# Mutational analysis of a minibinder against TabA

The target is the toxin-antitoxin biofilm protein TabA, from Eubacteriales.

Target sequence: MIFDKTSNLNLYASLIPHLDEILEFARTASQKPVGTYPYPGGRIMIQEGETSPLTEKDFESHKNYLDLQWILNGKEVMEYANVHDLTETVPYDPEKDIQFWKGTGCLMEVPADTFYLVYPEDAHKPCCHMNEKTAYRKIVVKIPV

Starting binder sequence: QKTRLEKAAEEFAEGLDSSQQVQFLRLLKKAKKEAKAMGKAGDDAIEAKLFRKEAKKDSPTMAELFEKFQRFLKRLRKQ

Modelled complex:
């Protein structure tokens, strides 16, 4: 898993197909409505919401995609763990491309202009808070494996 | 066949993060199952009432999402 400033995204260009198109999309993303948008590598989502307490969510993982999450405004707390360090709570759903796990991991505060990239073995608990609910607006890119 | 409530809930849920989407729609399934057991399958008013009950029982987050969903439904009627 990768956790870094969005200004450093070009360091990971070999890992992120069509990164230039993602960067171009991001330049006007603050002005776009919530929704799903095409780009040459697949689909980019704009999401907005409010965080949940850590205790209300399980870790999730995906088998068919890398998940790039770029915080545009606000912040979230994300919890990370490798799936091999966790216990399955919900079996893999191939229609939703999602699996759920329980356990403990590393907590990361993800402010604006910060991204994380998770691989299929990188279980993550996105959109959380430790103390106070926060608002966020973010880009989510599903990158086919 | 999907009801107006189901279609609206699926549309609303598309804007949520994946875990919230899964849980929100799971609670609707529970409400529909309960409505069916009462002989009220497909009754949007009954299913919505049971859905609110399930959301409030589940967590503060799901309760808040249900309230946002109700505002979403009001906006759909104005369009």
């Amino acid at each position: 898993m990768i956790f870094d400033k969005t200004s450093n995204l070009n360091l990971y260009a070999s890992l992120i197909p069509h990164l230039d198109e993602i960067l171009e999309f991001a330049r006007t993303a603050s002005q776009k409505p919530v929704g799903t948008y095409p780009y040459p590598g697949g689909r980019i989502m704009i999401q907005e919401g409010e965080t949940s307490p850590l205790t209300e969510k399980d870790f999730e993982s995906h088998k068919n995609y890398l998940d790039l999450q770029w915080i545009l405004n606000g912040k979230e707390v994300m919890e990370y763990a490798n799936v091999h360090d966790l216990t399955e709570t919900v079996p893999y759903d191939p229609e939703k491309d999602i699996q759920f796990w329980k356990g403990t991991g590393c907590l990361m505060e993800v402010p604006a202009d910060t991204f994380y990239l998770v691989y299929p073995e990188d279980a993550h608990k996105p959109c959380c808070h430790m103390n106070e609910k926060t608002a966020y607006r973010k880009i989510v890119v599903k990158i086919p494996v | 066949q999907k009801t107006r409530l189901e279609k609206a809930a699926e549309e609303f849920a598309e804007g949520l993060d994946s875990s919230q989407q899964v849980q929100f729609l799971r609670l609707l399934k529970k409400a529909k199952k309960e409505a069916k057991a009462m002989g009220k399958a497909g009754d949007d008013a009954i299913e919505a009432k049971l859905f609110r009950k399930e959301a409030k029982k589940d967590s503060p987050t799901m309760a808040e999402l249900f309230e946002k969903f109700q505002r979403f439904l009001k906006r759909l009627r104005k369009q």

All structures, and all judgments of whether a mutation strengthens, weakens or preserves binding, are computed rather than measured.

## 1. D17G, V22I and K68R

Together, D17G, V22I and K68R seem to hurt predicted binding. In the starting binder, loop residue D17 forms a salt bridge with target K57, V22 in helix 2 rests against target I98 and F100, and K68 in helix 4 pairs with target E50. Glycine cannot keep the first of these interactions, but the variant has no reliable modelled pose to show which mutation matters. The start remains the working design.

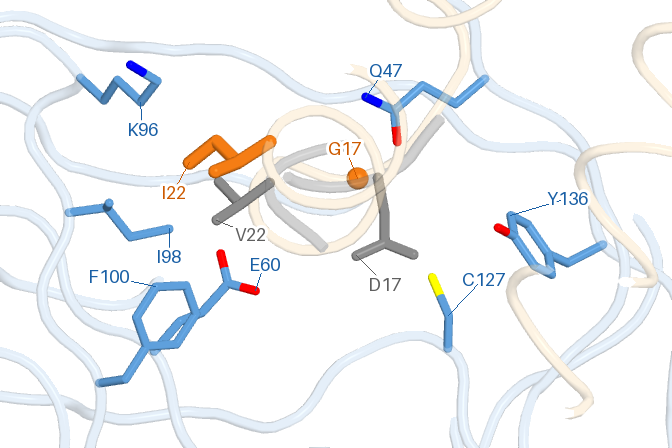
D17G and V22I near target K96, I98, F100 and C127, with old side chains gray, new ones orange and target residues blue. The close-ups each come from a single predicted structure, whose polar contacts are dashed; some don't hold up in repeat predictions, and the text doesn't count them.

## 2. S19R, V22M and S59A

For S19R, V22M and S59A, the prediction is reduced binding. Binder S19, in helix 2, hydrogen-bonds to target K57 and touches F100, while loop residue S59 only grazes target E56. Arginine might be crowded or repelled beside that lysine, although the new pose is too uncertain to tell. None of these mutations is kept.

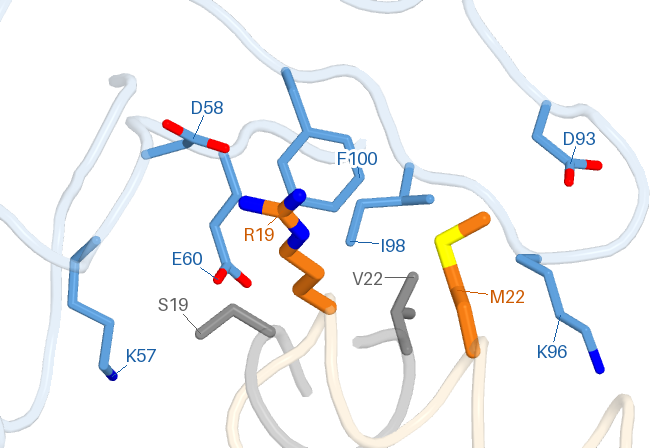
S19R and V22M with target K57, E60, I98 and F100.

## 3. S19G

With S19G in place, the binder is predicted to bind more tightly. The serine's contacts with target K57 and F100 give way to a hydrogen bond from the glycine backbone to target E60. Binder S18 also gains a hydrogen bond to target K142, and the backbone of binder T61 gains one to target E56. Removing the side chain plausibly lets helix 2 settle closer to the surface. This variant becomes the working design.

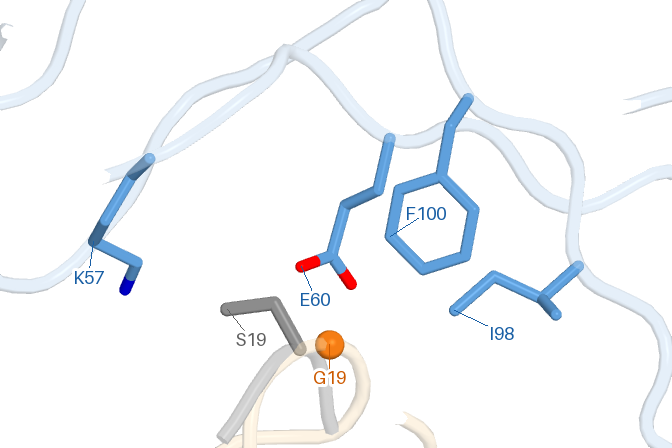
S19G with target K57, E60, I98 and F100.

## 4. Q20E, S59K and K68Y

The combination of Q20E, S59K and K68Y appears to hurt predicted binding badly. It puts a charge on binder Q20, the helix 2 residue that hydrogen-bonds to target S52, and removes the positive charge facing target E50. No dependable pose emerges, so the cause is unresolved, and the working design stands.

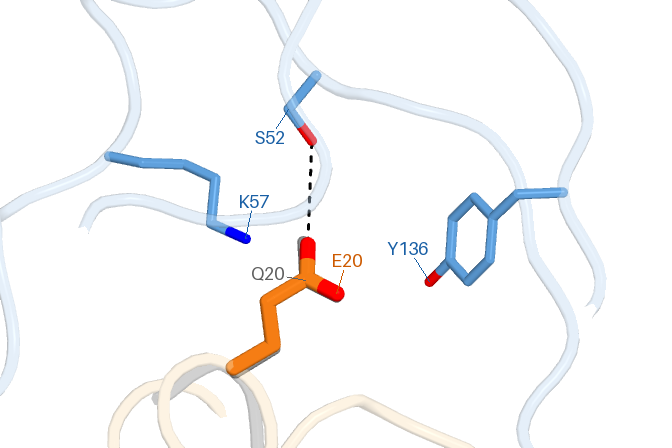
Q20E with target S52, K57 and Y136.

## 5. G19K and Q20K

For G19K with Q20K, the computed verdict is much weaker binding. The mutated binder residues previously held target E60 through the backbone and target S52 through the side chain. Long, positive side chains near target K57 could bring both crowding and repulsion, but the complex cannot be modelled with confidence. Both mutations are discarded.

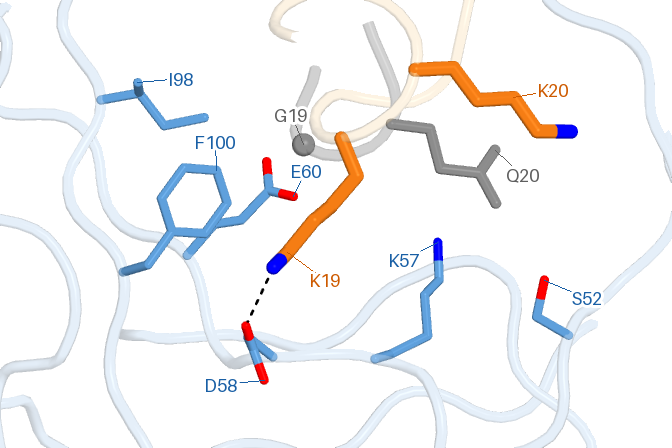
G19K and Q20K with target S52, K57, D58 and E60.

## 6. D17F, T61S and K68N

Once D17F, T61S and K68N are introduced, the binder is expected to bind far more loosely. Its salt bridges to target K57 and E50 are no longer possible, and T61, which hydrogen-bonds to target E56 from helix 4, loses a methyl group. Without a trustworthy pose, these effects cannot be separated. The variant is set aside.

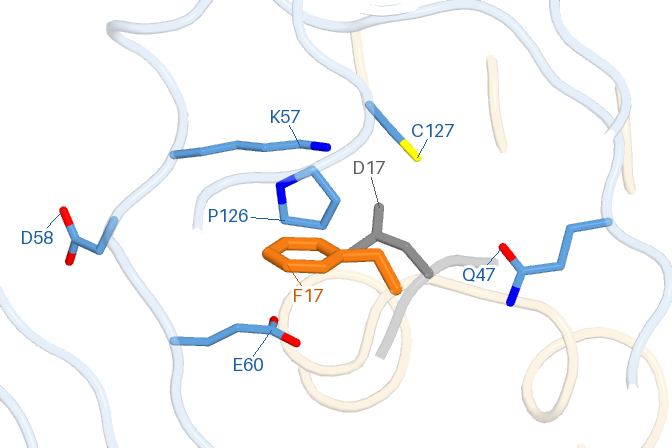
D17F with target K57, E60, P126 and C127.

## 7. L16Q and G19H

L16Q and G19H together seem to weaken predicted binding. Binder loop position 16 keeps its backbone hydrogen bond to target Q47. H19 lies against target K57, D58 and F100 and bonds to the D58 backbone, but its own backbone no longer holds E60. Binder S18 switches from target K142 to E60, and the T61 backbone releases target E56. The bonds gained with glycine are thus undone, suggesting that bulk at position 19 shifts the binder, though L16Q may contribute. Neither is retained.

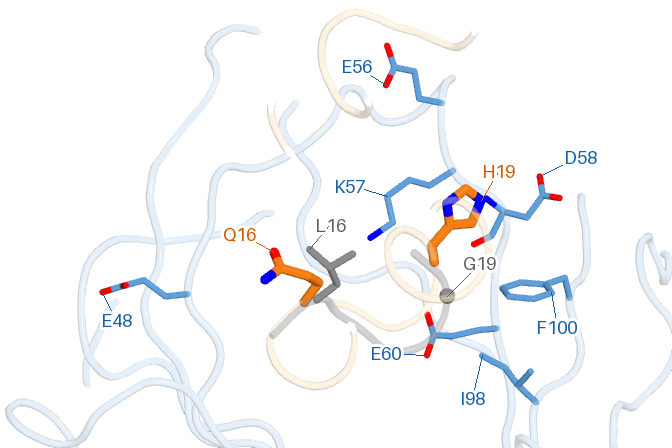
G19H and L16Q with target K57, D58, E60 and F100.

## 8. V22I and S59A

The prediction for V22I with S59A is reduced binding. In the working design, V22 nestles against target K96, I98 and F100, whereas S59 hardly reaches the target. Isoleucine may fit this patch less well, but the pose is uncertain and an effect of S59A on the binder's loop cannot be excluded. Valine and serine stay.

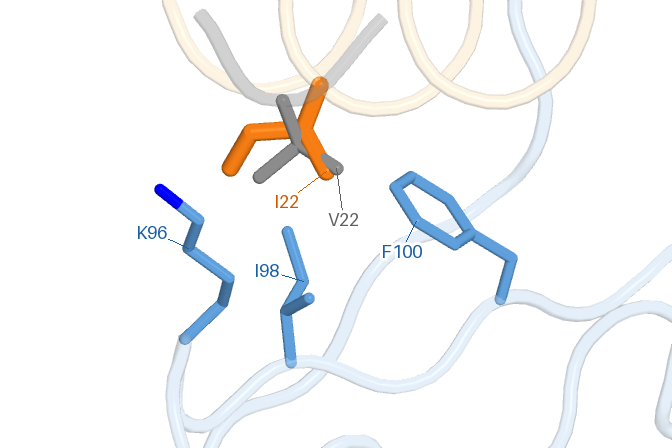
V22I with target K96, I98 and F100.

## 9. E64M

With E64M alone, the binder is predicted to bind far more loosely. Binder E64, in helix 4, forms a salt bridge with target K133 while lying near the like-charged E50. Methionine removes both attraction and repulsion, and no convincing pose remains. The glutamate presumably offers more than its acidic neighbour costs, and it is kept.

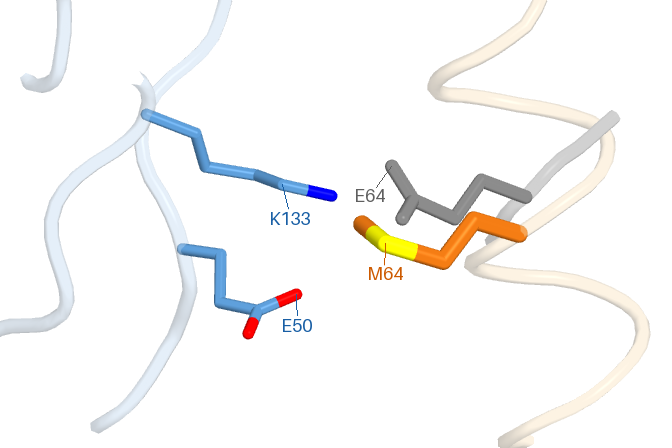
E64M with target E50 and K133.

## 10. L16I, V22S and P60F

The set L16I, V22S and P60F appears to damage predicted binding severely. Serine offers little nonpolar surface to target I98 and F100, and phenylalanine replaces the compact proline that meets target E56 from helix 4. Isoleucine adds branching beside the backbone that bonds to target Q47. Any of these could matter, since the model finds no settled arrangement. The working design is unchanged.

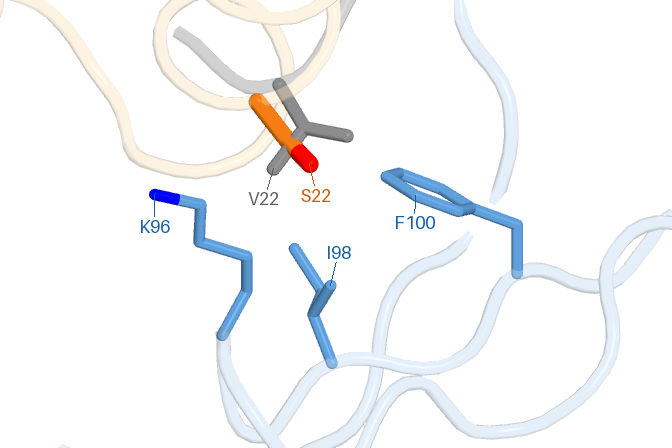
V22S with target K96, I98 and F100.

## 11. S18E, K68R and R77S

For S18E, K68R and R77S, the computed verdict is enhanced binding. In helix 2, E18 turns the serine's hydrogen bond with target K142 into a salt bridge and lies against target M45 and H62, despite the nearby acids E60 and D67. Binder G15 gains a main-chain hydrogen bond with target E48, and binder Q23 now meets target F100.

R68 gives up the salt bridge to target E50, and position 77 has no lasting target contact before or after. E18 is therefore the likeliest contributor, although it is not tested alone. All three mutations enter the working design.

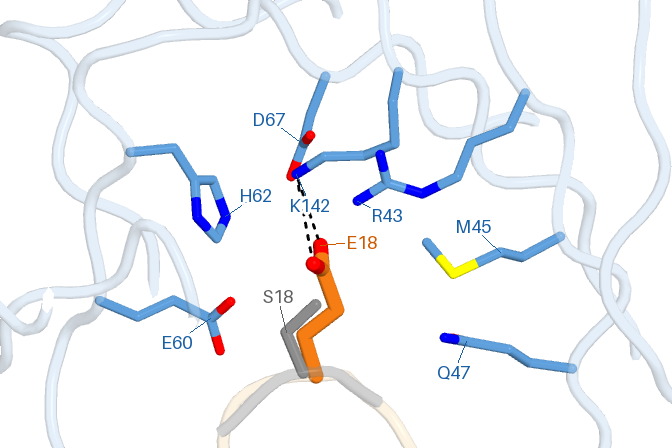
S18E with target M45, E60, H62, D67 and K142.

## 12. G19S and R68K

Once G19S and R68K restore the starting residues, the binder is expected to bind more loosely. K68 regains its salt bridge with target E50, S19 again contacts target K57 and F100, and binder E18 reaches target I98. However, the backbone bond to target E60 disappears, binder Q20 no longer rests on K57, and binder V22 leaves K96 and I98. This agrees with the earlier preference for glycine, and both reversions are dropped.

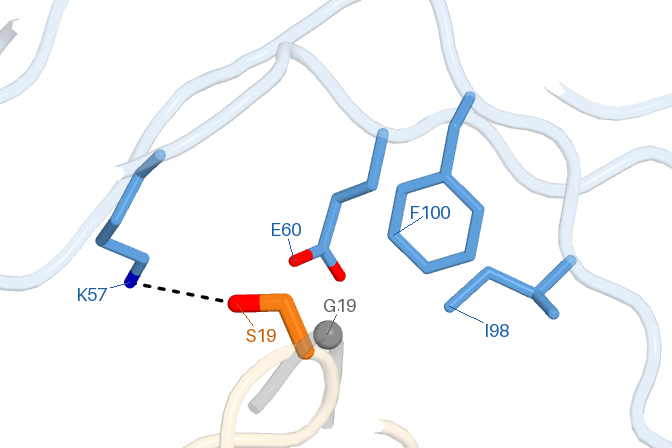
G19S with target K57, E60, I98 and F100.

## 13. V22L

The V22L mutation seems to hurt predicted binding. Leucine still touches target K96 and I98 but misses F100. Binder Q23 also loses F100, and binder T61 no longer packs against target E56. Because leucine is as nonpolar as valine, shape is the probable cause. Valine is retained.

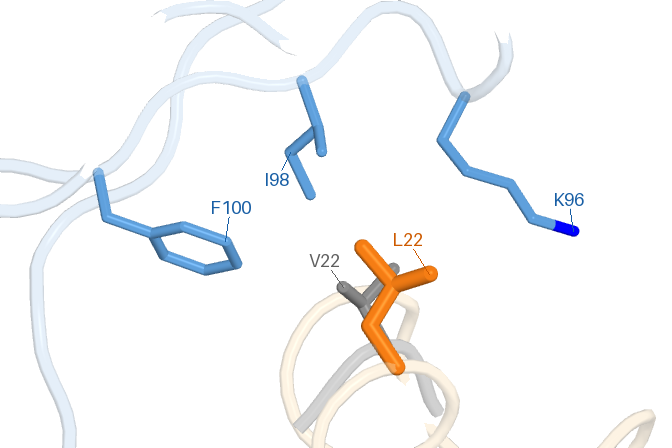
V22L with target K96, I98 and F100.

## 14. S59N

For S59N, the prediction is essentially unchanged binding. Like serine, asparagine only brushes target E56, consistent with a peripheral role for this binder loop position. A new hydrogen bond between binder Q23 and target D58 brings no evident benefit, and the mutation is not carried forward.

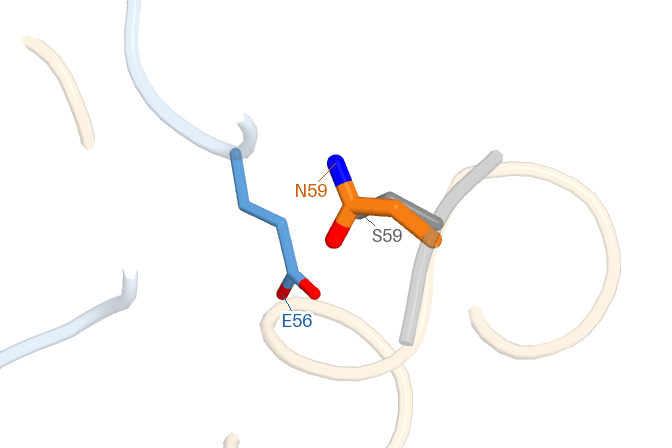
S59N beside target E56.

## 15. D17E and R68Q

With D17E and R68Q, the binder is predicted to bind more tightly. E17 preserves the aspartate's salt bridge with target K57, its packing against P126 and C127, and its proximity to E60. Q68, like arginine, scarcely meets target E50. The contacts therefore do not explain the gain or assign it to either mutation. Both join the working design.

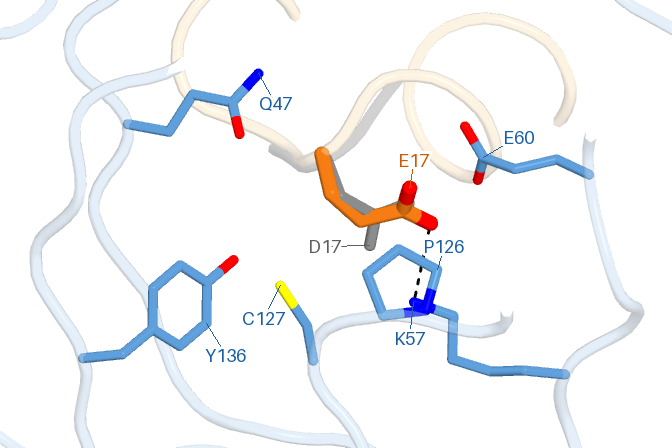
D17E with target K57, E60, P126 and C127.

## 16. V22F

The V22F mutation seems to make little difference to predicted binding. Phenylalanine covers target K96, I98 and F100, as valine does, and extends to D93. The site evidently has room for a larger residue, and keeping F100 may be what distinguishes this variant from leucine. The working design keeps valine.

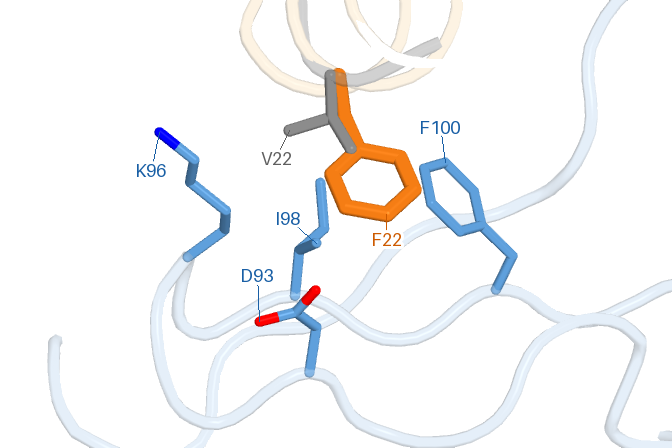
V22F with target D93, K96, I98 and F100.

## 17. E18K and Q23N

For E18K with Q23N, the computed verdict is a large loss of binding. K18 still touches target H62 and bonds to the K96 backbone, but it loses M45 and faces K142 with a like charge. The shorter N23 barely reaches target F100, which binder V22 also loses, and binder K29 now lies near target K96. Charge repulsion and poorer packing may both contribute. Neither mutation is kept.

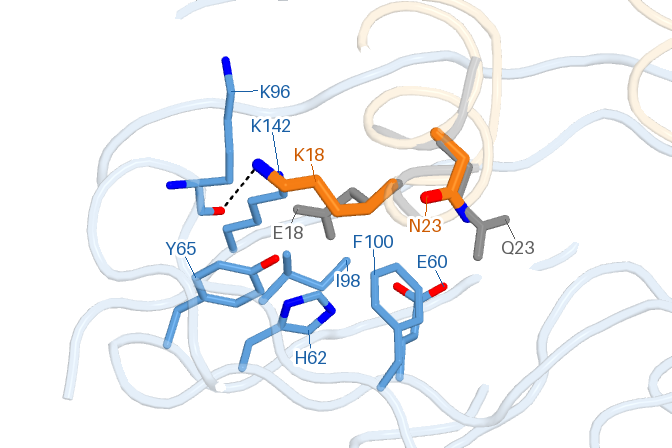
E18K and Q23N with target H62, K96, F100 and K142.

## The resulting design

The best design is variant 15, which differs from the start by D17E, S18E, S19G, K68Q and R77S. It is predicted to bind far better than the start, with a confidently modelled interface.

Final binder sequence: QKTRLEKAAEEFAEGLEEGQQVQFLRLLKKAKKEAKAMGKAGDDAIEAKLFRKEAKKDSPTMAELFEQFQRFLKRLSKQ

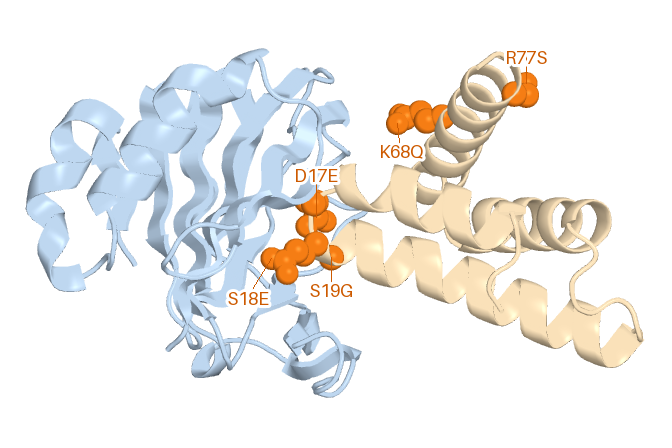
The final complex, with the target pale blue, the binder pale orange and side chains that differ from the start as orange spheres.

## What TabA favors in a binder

The predictions center the interface on binder positions 14 to 23. E14 hydrogen-bonds to target T36, and the backbones of G15 and L16 hold target E48 and Q47. Acidic residues are favored at 17 and 18, facing target K57 and K142, although their mutations are only tested in combination. Position 19 favors glycine, whose backbone bonds to target E60, and Q20 supplies a neutral hydrogen-bonding partner for target S52. Position 22 favors a nonpolar side chain that reaches target F100, either valine or phenylalanine, with Q23 packing alongside.

On helix 4, the favored design keeps P60 and T61 against target E56. Glutamate is strongly preferred to methionine at 64, even though its salt bridge to target K133 is absent from the final model. The salt bridge from position 68 appears dispensable, and position 59 accepts serine or asparagine.

The predictions argue against a side chain at 19, a positive charge at 18, leucine at 22 and methionine at 64. They also caution against adding contacts for their own sake, since new ones may bring no benefit or displace those already holding the binder in position.